Biochemist: What stands out in this site on Psychroflexus phosphoribosylpyrophosphate synthetase is a phenylalanine on a strand, right after two aspartates. A nanobody is designed against it.

The target sequence is MDTQTLSQKIEELKQKGYLVNYSVKDNRIVNQDEKIELKIDDLIIDDFFRFEGMSNPSDTSILYAINTENGKKGTLVEGYGVNSSISKALAEKIK

The starting nanobody is QVQLVESGGGLVQAGGSLRLSCAASGNISSMYIMGWYRQTPGSQRELVATIKRRRGRPAGNTNYVDSVKGRFTISGDNAKNTVYLQMSSLKPEDTAVYYCNLFALDLELGGPVDYWGQGTQVTVSS

Here is the predicted structure of the unmutated complex.
């Protein structure tokens, strides 16, 4: 668990070049404008961070630092236990 | 599956020291977070310290709750999946059950998983 807030870590990662805001929508990873899908085969996870909810451990958030085949670095936030198929795919991309 | 084996708790006088150990075994991803939490009766489990681990690299970032900064040190053995909590200048308010935690993306279950030790009692007498 990181003592920084999620927003503070995202800002730190932006300063390290992780500029794209990825999100999961309809079991797909998309950029913040929802115009481009990032395919699992095209990504590598550089790092991940855990942020626990104040009142309930089940409110854990996971922040991924994502690199892509074309080098567009970004972040992805996902709730603990949400979209297990995406979470499994992401686990296989940690090198 | 991952197993955590904790050791090092006990009774100590205020101002004293203890060293907790936690050894992890099993199929662990190359990157994971280990740490220590503590709990008193009637309260939620609280974070004490964490350390990021990467297989084949030096131990990564450490984090501490403010109340233990300067007194506790979390460290890891680069050759093993083992972490230590060196606890110094102990105070009665440090009395709690201390739990080892490992947070990883599980390669078999395909998602983020928390593993917990059974806990070890630390009691600091005045």
């Amino acid at each position: 668990m990181d003592t920084q807030t999620l927003s503070q870590k995202i800002e730190e990662l932006k300063q390290k070049g992780y500029l794209v805001n990825y999100s999961v929508k309809d079991n797909r990873i998309v950029n913040q404008d929802e115009k481009i899908e990032l395919k699992i085969d095209d990504l590598i996870i550089d790092d991940f961070f855990r942020f626990e909810g104040m009142s309930n451990p089940s409110d854990t958030s996971i922040l991924y630092a994502i690199n892509t085949e074309n080098g567009k670095k970004g972040t992805l936030v996902e709730g603990y236990g949400v979209n297990s198929s995406i979470s499994k795919a992401l686990a296989e991309k940690i090198k | 599956q991952v197993q955590l084996v904790e050791s090092g708790g006990g009774l100590v006088q205020a101002g004293g020291s203890l060293r907790l150990s936690c050894a992890a075994s099993g199929n662990i991803s190359s990157m994971y977070i280990m740490g220590w939490y503590r709990q008193t009766p009637g309260s939620q489990r609280e974070l004490v310290a964490t350390i990021k681990r990467r297989r084949g690299r030096p131990a990564g970032n450490t984090n501490y709750v403010d109340s233990v900064k300067g007194r506790f040190t979390i460290s890891g053995d680069n050759a093993k999946n083992t972490v230590y909590l060196q606890m110094s200048s102990l105070k009665p308010e440090d009395t709690a059950v201390y739990y080892c935690n490992l947070f990883a993306l599980d390669l078999e279950l395909g998602g983020p998983v928390d593993y917990w030790g059974q806990g070890t009692q630390v009691t600091v007498s005045s």

Structural biologist: The structures and binding effects here may be plausible, but all are computed and none is measured. That phenylalanine is the target's Phe48. Numbering runs sequentially along each chain, without an antibody scheme.

Biochemist: The first design combines Met31→Tyr in CDR1 with Gly110→Trp in CDR3. The methionine rests against the target's Asp47, Phe48 and Ile94, and the glycine makes a backbone hydrogen bond with its Lys88. What happens?

Structural biologist: Predicted affinity decreases, and the starting nanobody remains the current lead. No reliable pose emerges, so crowding by either large ring is only a guess.

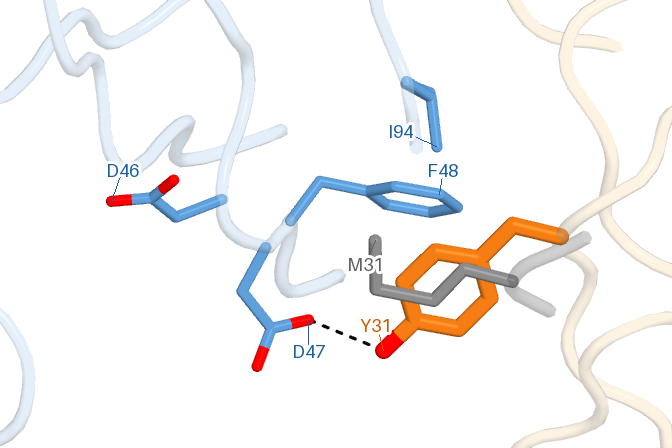
Met31→Tyr near target Asp47, Phe48 and Ile94, with the old side chain gray, the new one orange and the target blue. Each close-up shows one of several predicted models, with close polar atoms joined by dashes; the text counts only contacts that most of the models share.

Biochemist: What about Lys52→His in CDR2 with Pro112→Phe in CDR3? The lysine forms a salt bridge with target Asp47 and bonds to the Phe48 backbone. The proline touches target Ile62 and Tyr80.

Structural biologist: The modelled interface improves, making this the current lead. The pose shifts, and His52 hydrogen-bonds to Asp47 and the Phe48 backbone while touching Phe49. Phe112 adds Phe48 and Ile94 to the proline's contacts. Its ring plausibly covers that hydrophobic patch more fully, though either mutation could be responsible.

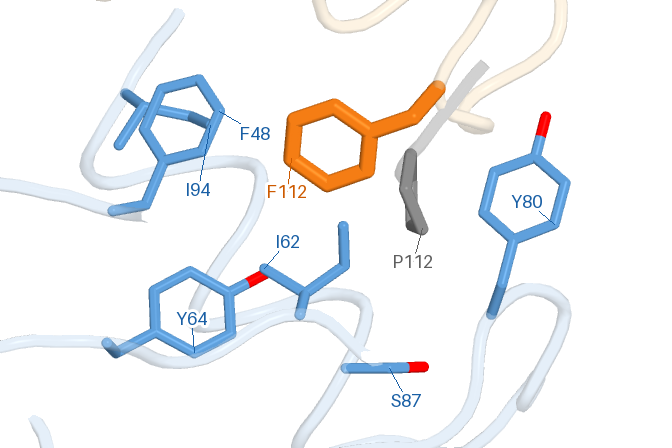
Pro112→Phe among target Phe48, Ile62, Tyr64, Tyr80 and Ile94.

Biochemist: CDR3's Leu107 leans on the target's Lys95. What does Leu107→Ser do?

Structural biologist: Predicted affinity is essentially unchanged, and the mutation is not kept. The serine touches target Ala91 instead, suggesting that the leucine's bulk contributes little.

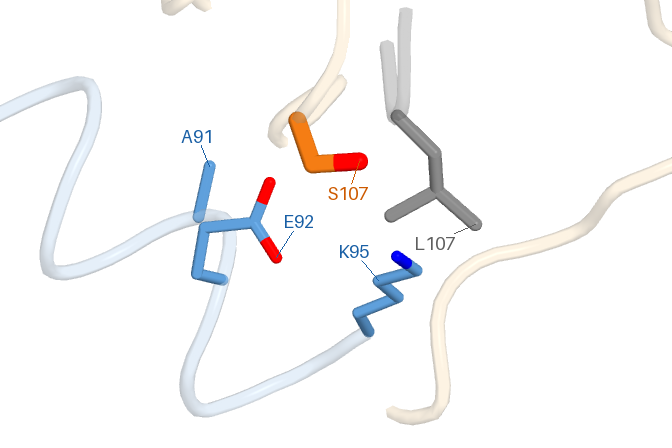
Leu107→Ser beside target Ala91, Glu92 and Lys95.

Biochemist: Take Leu105→Gly and Asp114→Tyr, both in CDR3. The leucine sits on the target's helix at Ala91 and Ile94, and the aspartate pairs with its Arg50.

Structural biologist: This is a much poorer predicted binder. Gly105 only grazes Ile94, and Tyr114 lies against Arg50 without a salt bridge. Lost hydrophobic packing and lost charge pairing could both contribute.

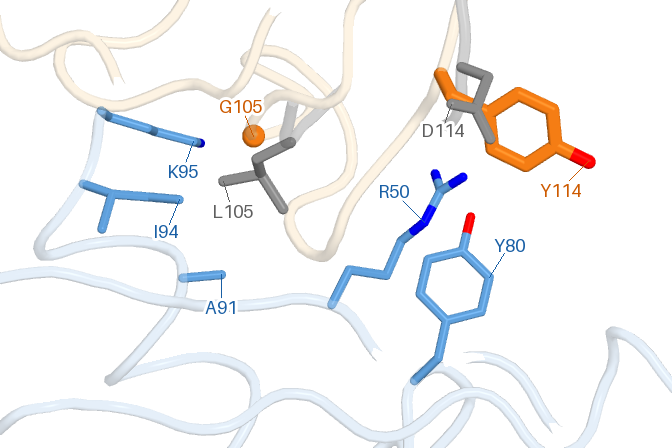
Leu105→Gly and Asp114→Tyr with target Arg50, Ala91 and Ile94.

Biochemist: And His52→Trp with Phe112→Tyr? The histidine bonds to target Asp47 and the Phe48 backbone, while the phenylalanine contacts target Phe48, Ile62, Tyr80 and Ile94.

Structural biologist: The modelled interface deteriorates sharply. Trp52 still touches Asp47 and Phe48 but makes neither hydrogen bond. Tyr112 gains one to target Tyr64 and loses Ile94, while the binder's Phe103 leaves Phe48. The histidine's lost bonds may matter, but the two effects cannot be separated.

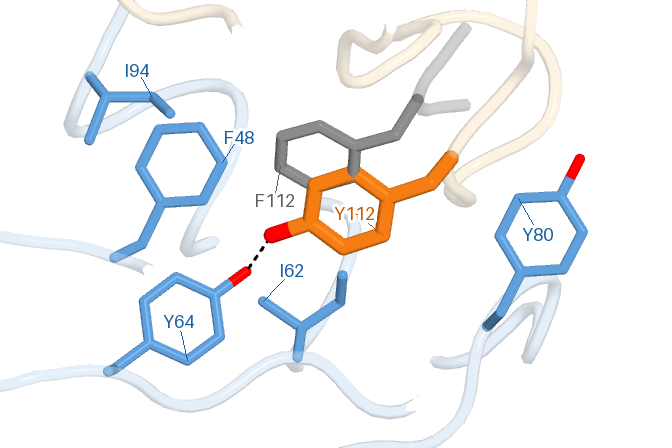
Phe112→Tyr among target Phe48, Ile62, Tyr64, Tyr80 and Ile94.

Biochemist: In CDR1, consider Ser30→Gln and Met31→Leu. The serine bonds to the target backbone at Ile94 and Lys95, and the methionine now touches target Ile45, Asp47, Phe48 and Ile94.

Structural biologist: Predicted binding hardly moves, so the current lead stays. Gln30 keeps the backbone-to-backbone bond with Ile94 but loses the serine's side-chain bonds. Leu31 keeps the three hydrophobic partners. Both could be neutral, or their effects could cancel.

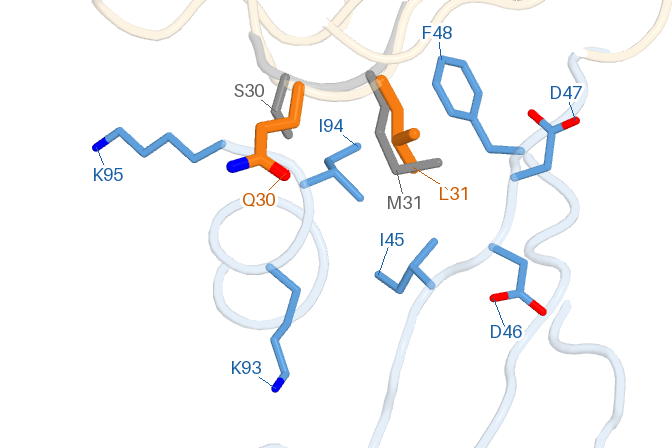
Ser30→Gln and Met31→Leu near target Ile45, Phe48, Ile94 and Lys95.

Biochemist: What of Ser29→Pro with Ile33→Phe, also in CDR1? The serine just brushes target Ile94 and Lys95, and the isoleucine meets target Phe48.

Structural biologist: The pair is predicted to impair binding severely. Phe33 reaches further, to Phe49 and Arg50, but the pose shifts and the binder's Ser30 loses its bonds to Ile94 and Lys95. Pro29 makes no lasting contact. A stiffer loop or a bulkier ring could displace CDR1.

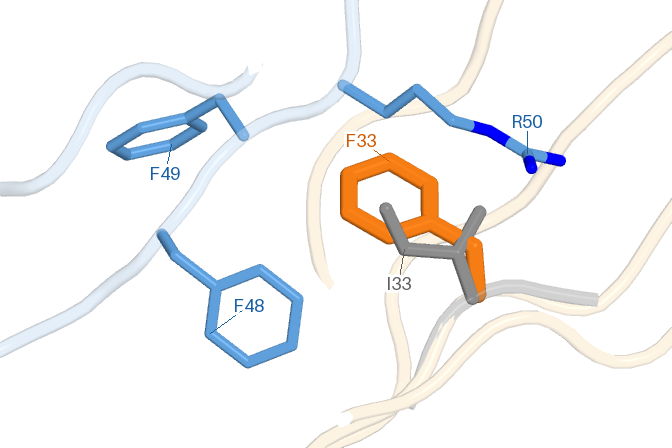
Ile33→Phe against target Phe48, Phe49 and Arg50.

Biochemist: Another design pairs Ala104→Leu with Leu107→Ser in CDR3. The alanine has no consistent target contact, and the leucine touches target Lys95.

Structural biologist: Predicted affinity increases, and both mutations enter the current lead. Ser107 contacts Ala91 and Lys95, and the binder's Leu105 gains target Leu90. Since the serine alone was neutral, Leu104 seems to matter, by itself or in combination. It has no steady target contact either, so it may act by shaping the loop.

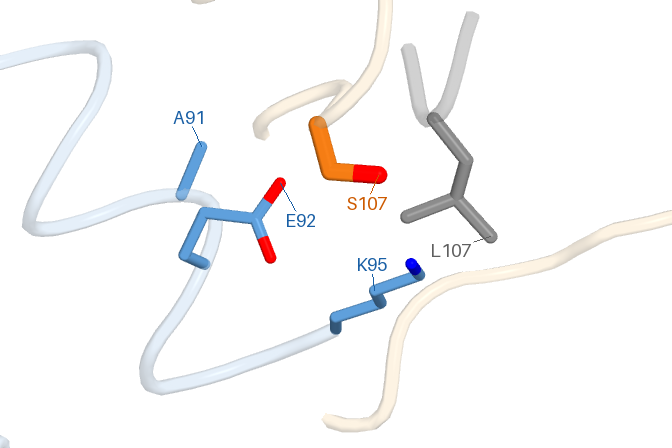
Leu107→Ser near target Ala91, Glu92 and Lys95.

Biochemist: How about Gly110→Phe and Val113→Ile in CDR3? The glycine skims target Ser87 and Lys88, and the valine skims target Tyr80.

Structural biologist: That gives a poorer predicted binder. Phe110 lies on Lys88 and Ala91, while Ile113 remains marginal. The binder's Leu105 loses target Leu90 and its Phe112 loses target Tyr64, so the added bulk may unseat the loop.

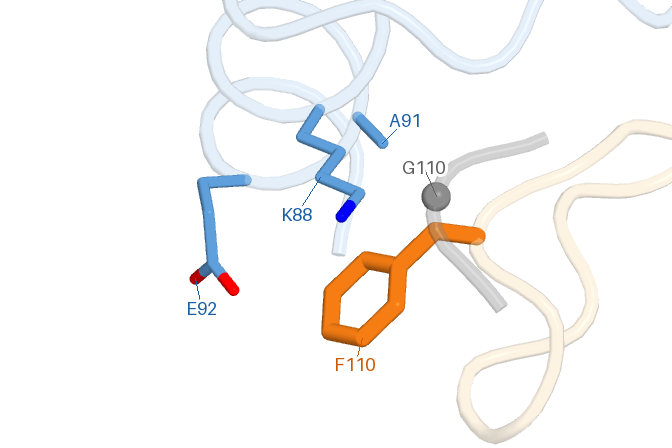
Gly110→Phe beside target Lys88, Ala91 and Glu92.

Biochemist: And Phe112→Tyr by itself? In the current lead, that ring contacts the target's Phe48, Ile62, Tyr64 and Tyr80.

Structural biologist: The modelled interface deteriorates. Tyr112 keeps Ile62 and Tyr80, with a backbone bond to the latter, but loses Phe48 and Tyr64. The hydroxyl is the only addition, and it probably makes the ring fit this largely nonpolar pocket less well.

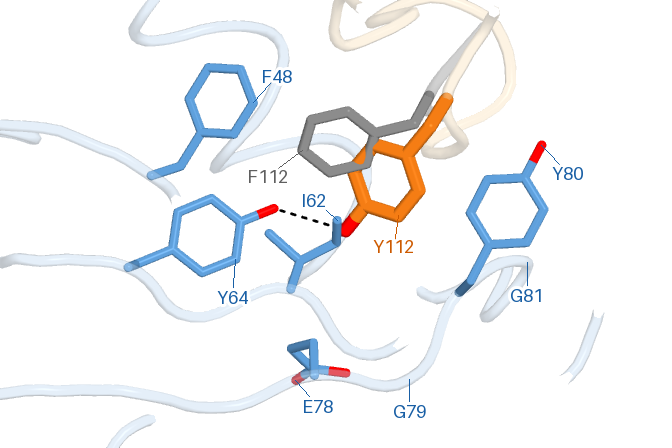
Phe112→Tyr with target Phe48, Ile62, Tyr64 and Tyr80.

Biochemist: What does Met31→Leu do alone? The methionine now lies against target Ile45, Asp46, Asp47 and Ile94.

Structural biologist: It is predicted to improve binding and joins the current lead. Leu31 trades the two aspartates for Phe48 while retaining Ile45 and Ile94, an all-hydrophobic setting that likely suits it. Earlier, Gln30 may have masked the benefit, although CDR3 also differed then.

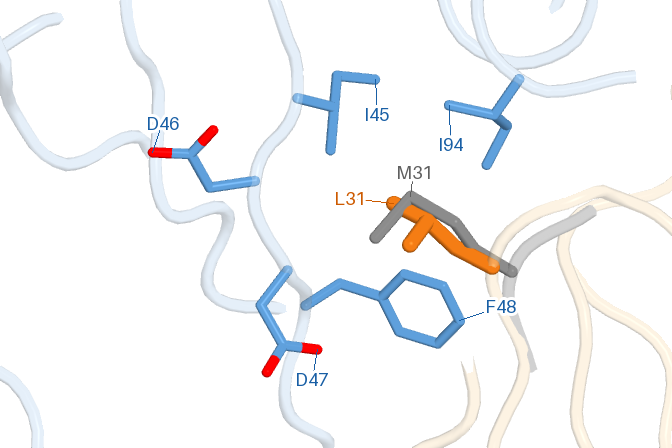
Met31→Leu among target Ile45, Asp46, Asp47, Phe48 and Ile94.

Biochemist: Consider Ile33→Leu with Phe103→Leu. The CDR1 isoleucine touches target Phe48, and the CDR3 phenylalanine spans target Phe48, Arg50, Ile62 and Tyr80.

Structural biologist: Predicted affinity decreases steeply, and there is no trustworthy pose to inspect. Removing such a well-connected ring is a plausible cause, but position 33 may share the blame.

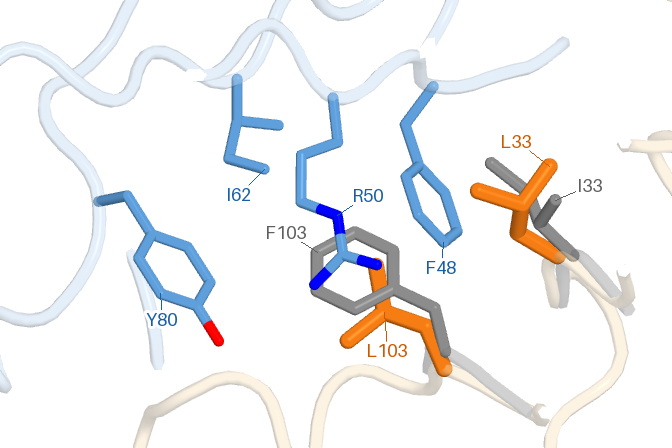
Ile33→Leu and Phe103→Leu with target Phe48, Arg50, Ile62 and Tyr80.

Biochemist: The binder's Gly110 makes only glancing contact with target Ser84, Ser87 and Lys88. How does Gly110→Arg fare?

Structural biologist: It is predicted to impair binding. Arg110 touches Lys88 and forms a salt bridge with target Glu92, yet the binder's Phe103 and Phe112 both lose target Tyr80. Every design with a large residue here does worse, suggesting that the loop needs glycine's small size or flexibility.

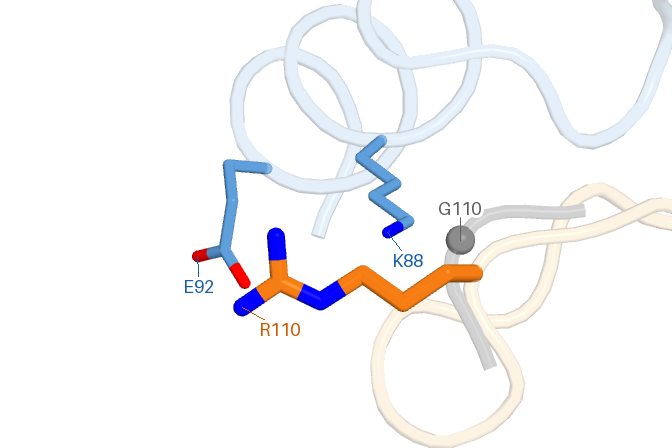
Gly110→Arg beside target Lys88 and Glu92.

Biochemist: What about His52→Lys with Leu105→Val? The histidine engages target Asp47, Phe48 and Phe49, and the leucine covers target Leu90, Ala91 and Ile94.

Structural biologist: The result is a far poorer predicted binder. Lys52 restores the Asp47 salt bridge but misses Phe49. Val105 touches Ala91, Ile94 and Lys95, without reaching Leu90. The recovered charge pair apparently cannot offset the lost packing, though neither mutation is isolated.

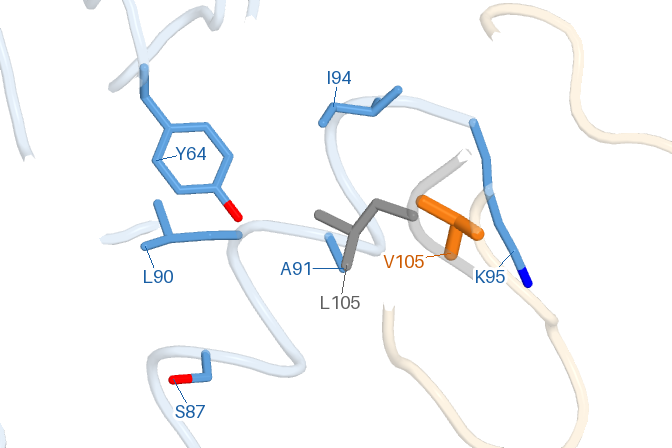
Leu105→Val near target Leu90, Ala91, Ile94 and Lys95.

Biochemist: And Leu31→Asn with Leu105→Arg? The first leucine contacts target Ile45, Phe48 and Ile94, the second target Leu90, Ala91 and Ile94.

Structural biologist: The modelled interface deteriorates greatly, and the pose shifts. Asn31 loses Ile45, while Arg105 gives up Leu90 and Ile94 for a salt bridge with Glu92. Polar side chains are probably poor replacements on this hydrophobic surface.

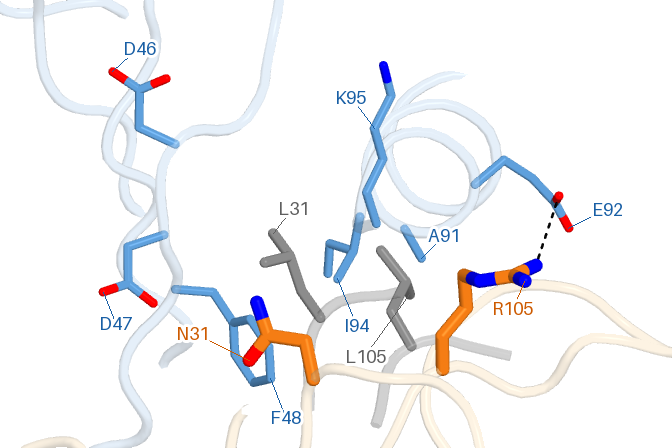
Leu31→Asn and Leu105→Arg with target Phe48, Ala91, Glu92 and Ile94.

Biochemist: Suppose those same leucines, with the same contacts, change by Leu31→Met and Leu105→Pro.

Structural biologist: Predicted affinity decreases markedly. Met31 keeps the leucine's partners and adds target Asp46 and Asp47, while Pro105 keeps Ala91 and Ile94 but loses Leu90. Methionine was already the less favored residue at 31, and proline may add to the cost by shortening the side chain and constraining CDR3.

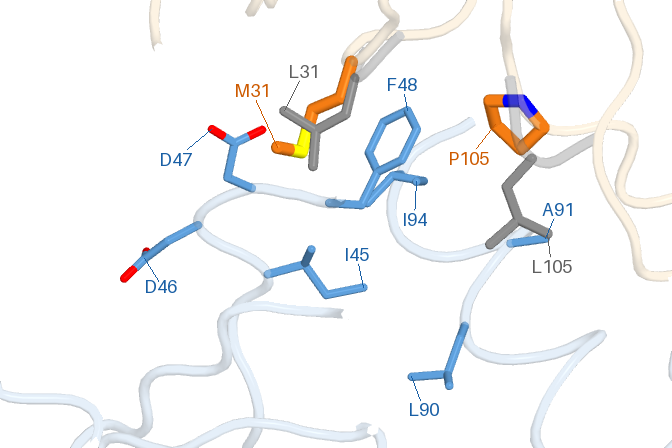
Leu31→Met and Leu105→Pro with target Ile45, Phe48, Leu90, Ala91 and Ile94.

Biochemist: What of Leu109→His with Phe112→Met in CDR3? The leucine has no regular target contact, and the phenylalanine sits among target Phe48, Ile62, Tyr64 and Tyr80.

Structural biologist: They are predicted to impair binding substantially. His109 finds no steady partner either. Met112 touches Ile62, Tyr80 and Ser87 but loses Phe48 and Tyr64, and the binder's Ser30 lets go of target Ile94. A flexible chain may fill the pocket less well than a ring, though an indirect effect of His109 is possible.

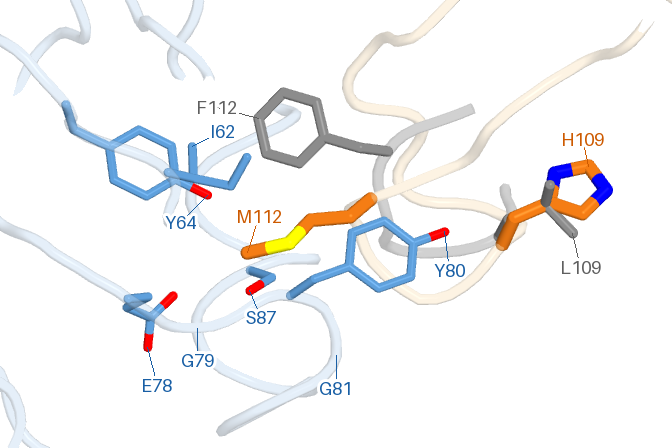
Phe112→Met near target Ile62, Tyr64, Tyr80 and Ser87.

Biochemist: Which design is best overall?

Structural biologist: The one carrying Met31→Leu, Lys52→His, Ala104→Leu, Leu107→Ser and Pro112→Phe. It is a much better predicted binder than the start, with a confidently modelled interface.

Its sequence is QVQLVESGGGLVQAGGSLRLSCAASGNISSLYIMGWYRQTPGSQRELVATIHRRRGRPAGNTNYVDSVKGRFTISGDNAKNTVYLQMSSLKPEDTAVYYCNLFLLDSELGGFVDYWGQGTQVTVSS

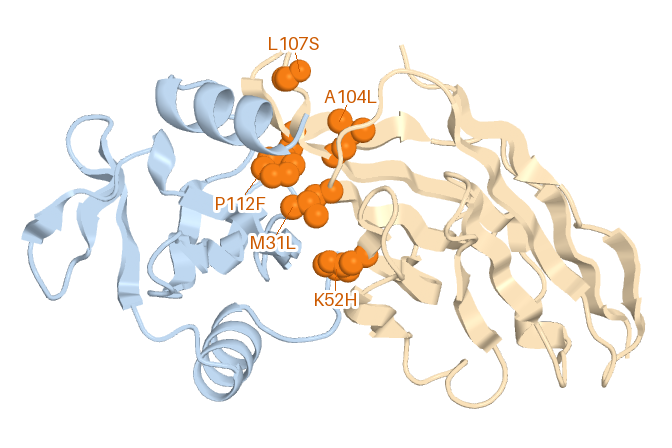
The whole final complex, with the target pale blue, the binder pale orange and the side chains that differ from the start as orange spheres.

Biochemist: So what does this target want from a binder?

Structural biologist: The predictions favor hydrophobic packing around the target's Phe48, supplied by the binder's Leu31, Ile33, Phe103 and Phe112, with its Leu105 reaching the target helix at Leu90, Ala91 and Ile94. Polar contacts flank that core: binder Ser30 to the target's Ile94 backbone, binder His52 to target Asp47 and the Phe48 backbone, and binder Asp114 to target Arg50. Leu104 with Ser107 seems to support CDR3. The preferences for leucine at 31, phenylalanine at 112 and glycine at 110 have single mutations behind them, while the others are less certain.

The predictions disfavor a hydroxyl on the ring at 112, large residues at 110, and designs that shorten or charge position 105. They also argue against gaining a salt bridge to target Glu92 at the expense of hydrophobic packing.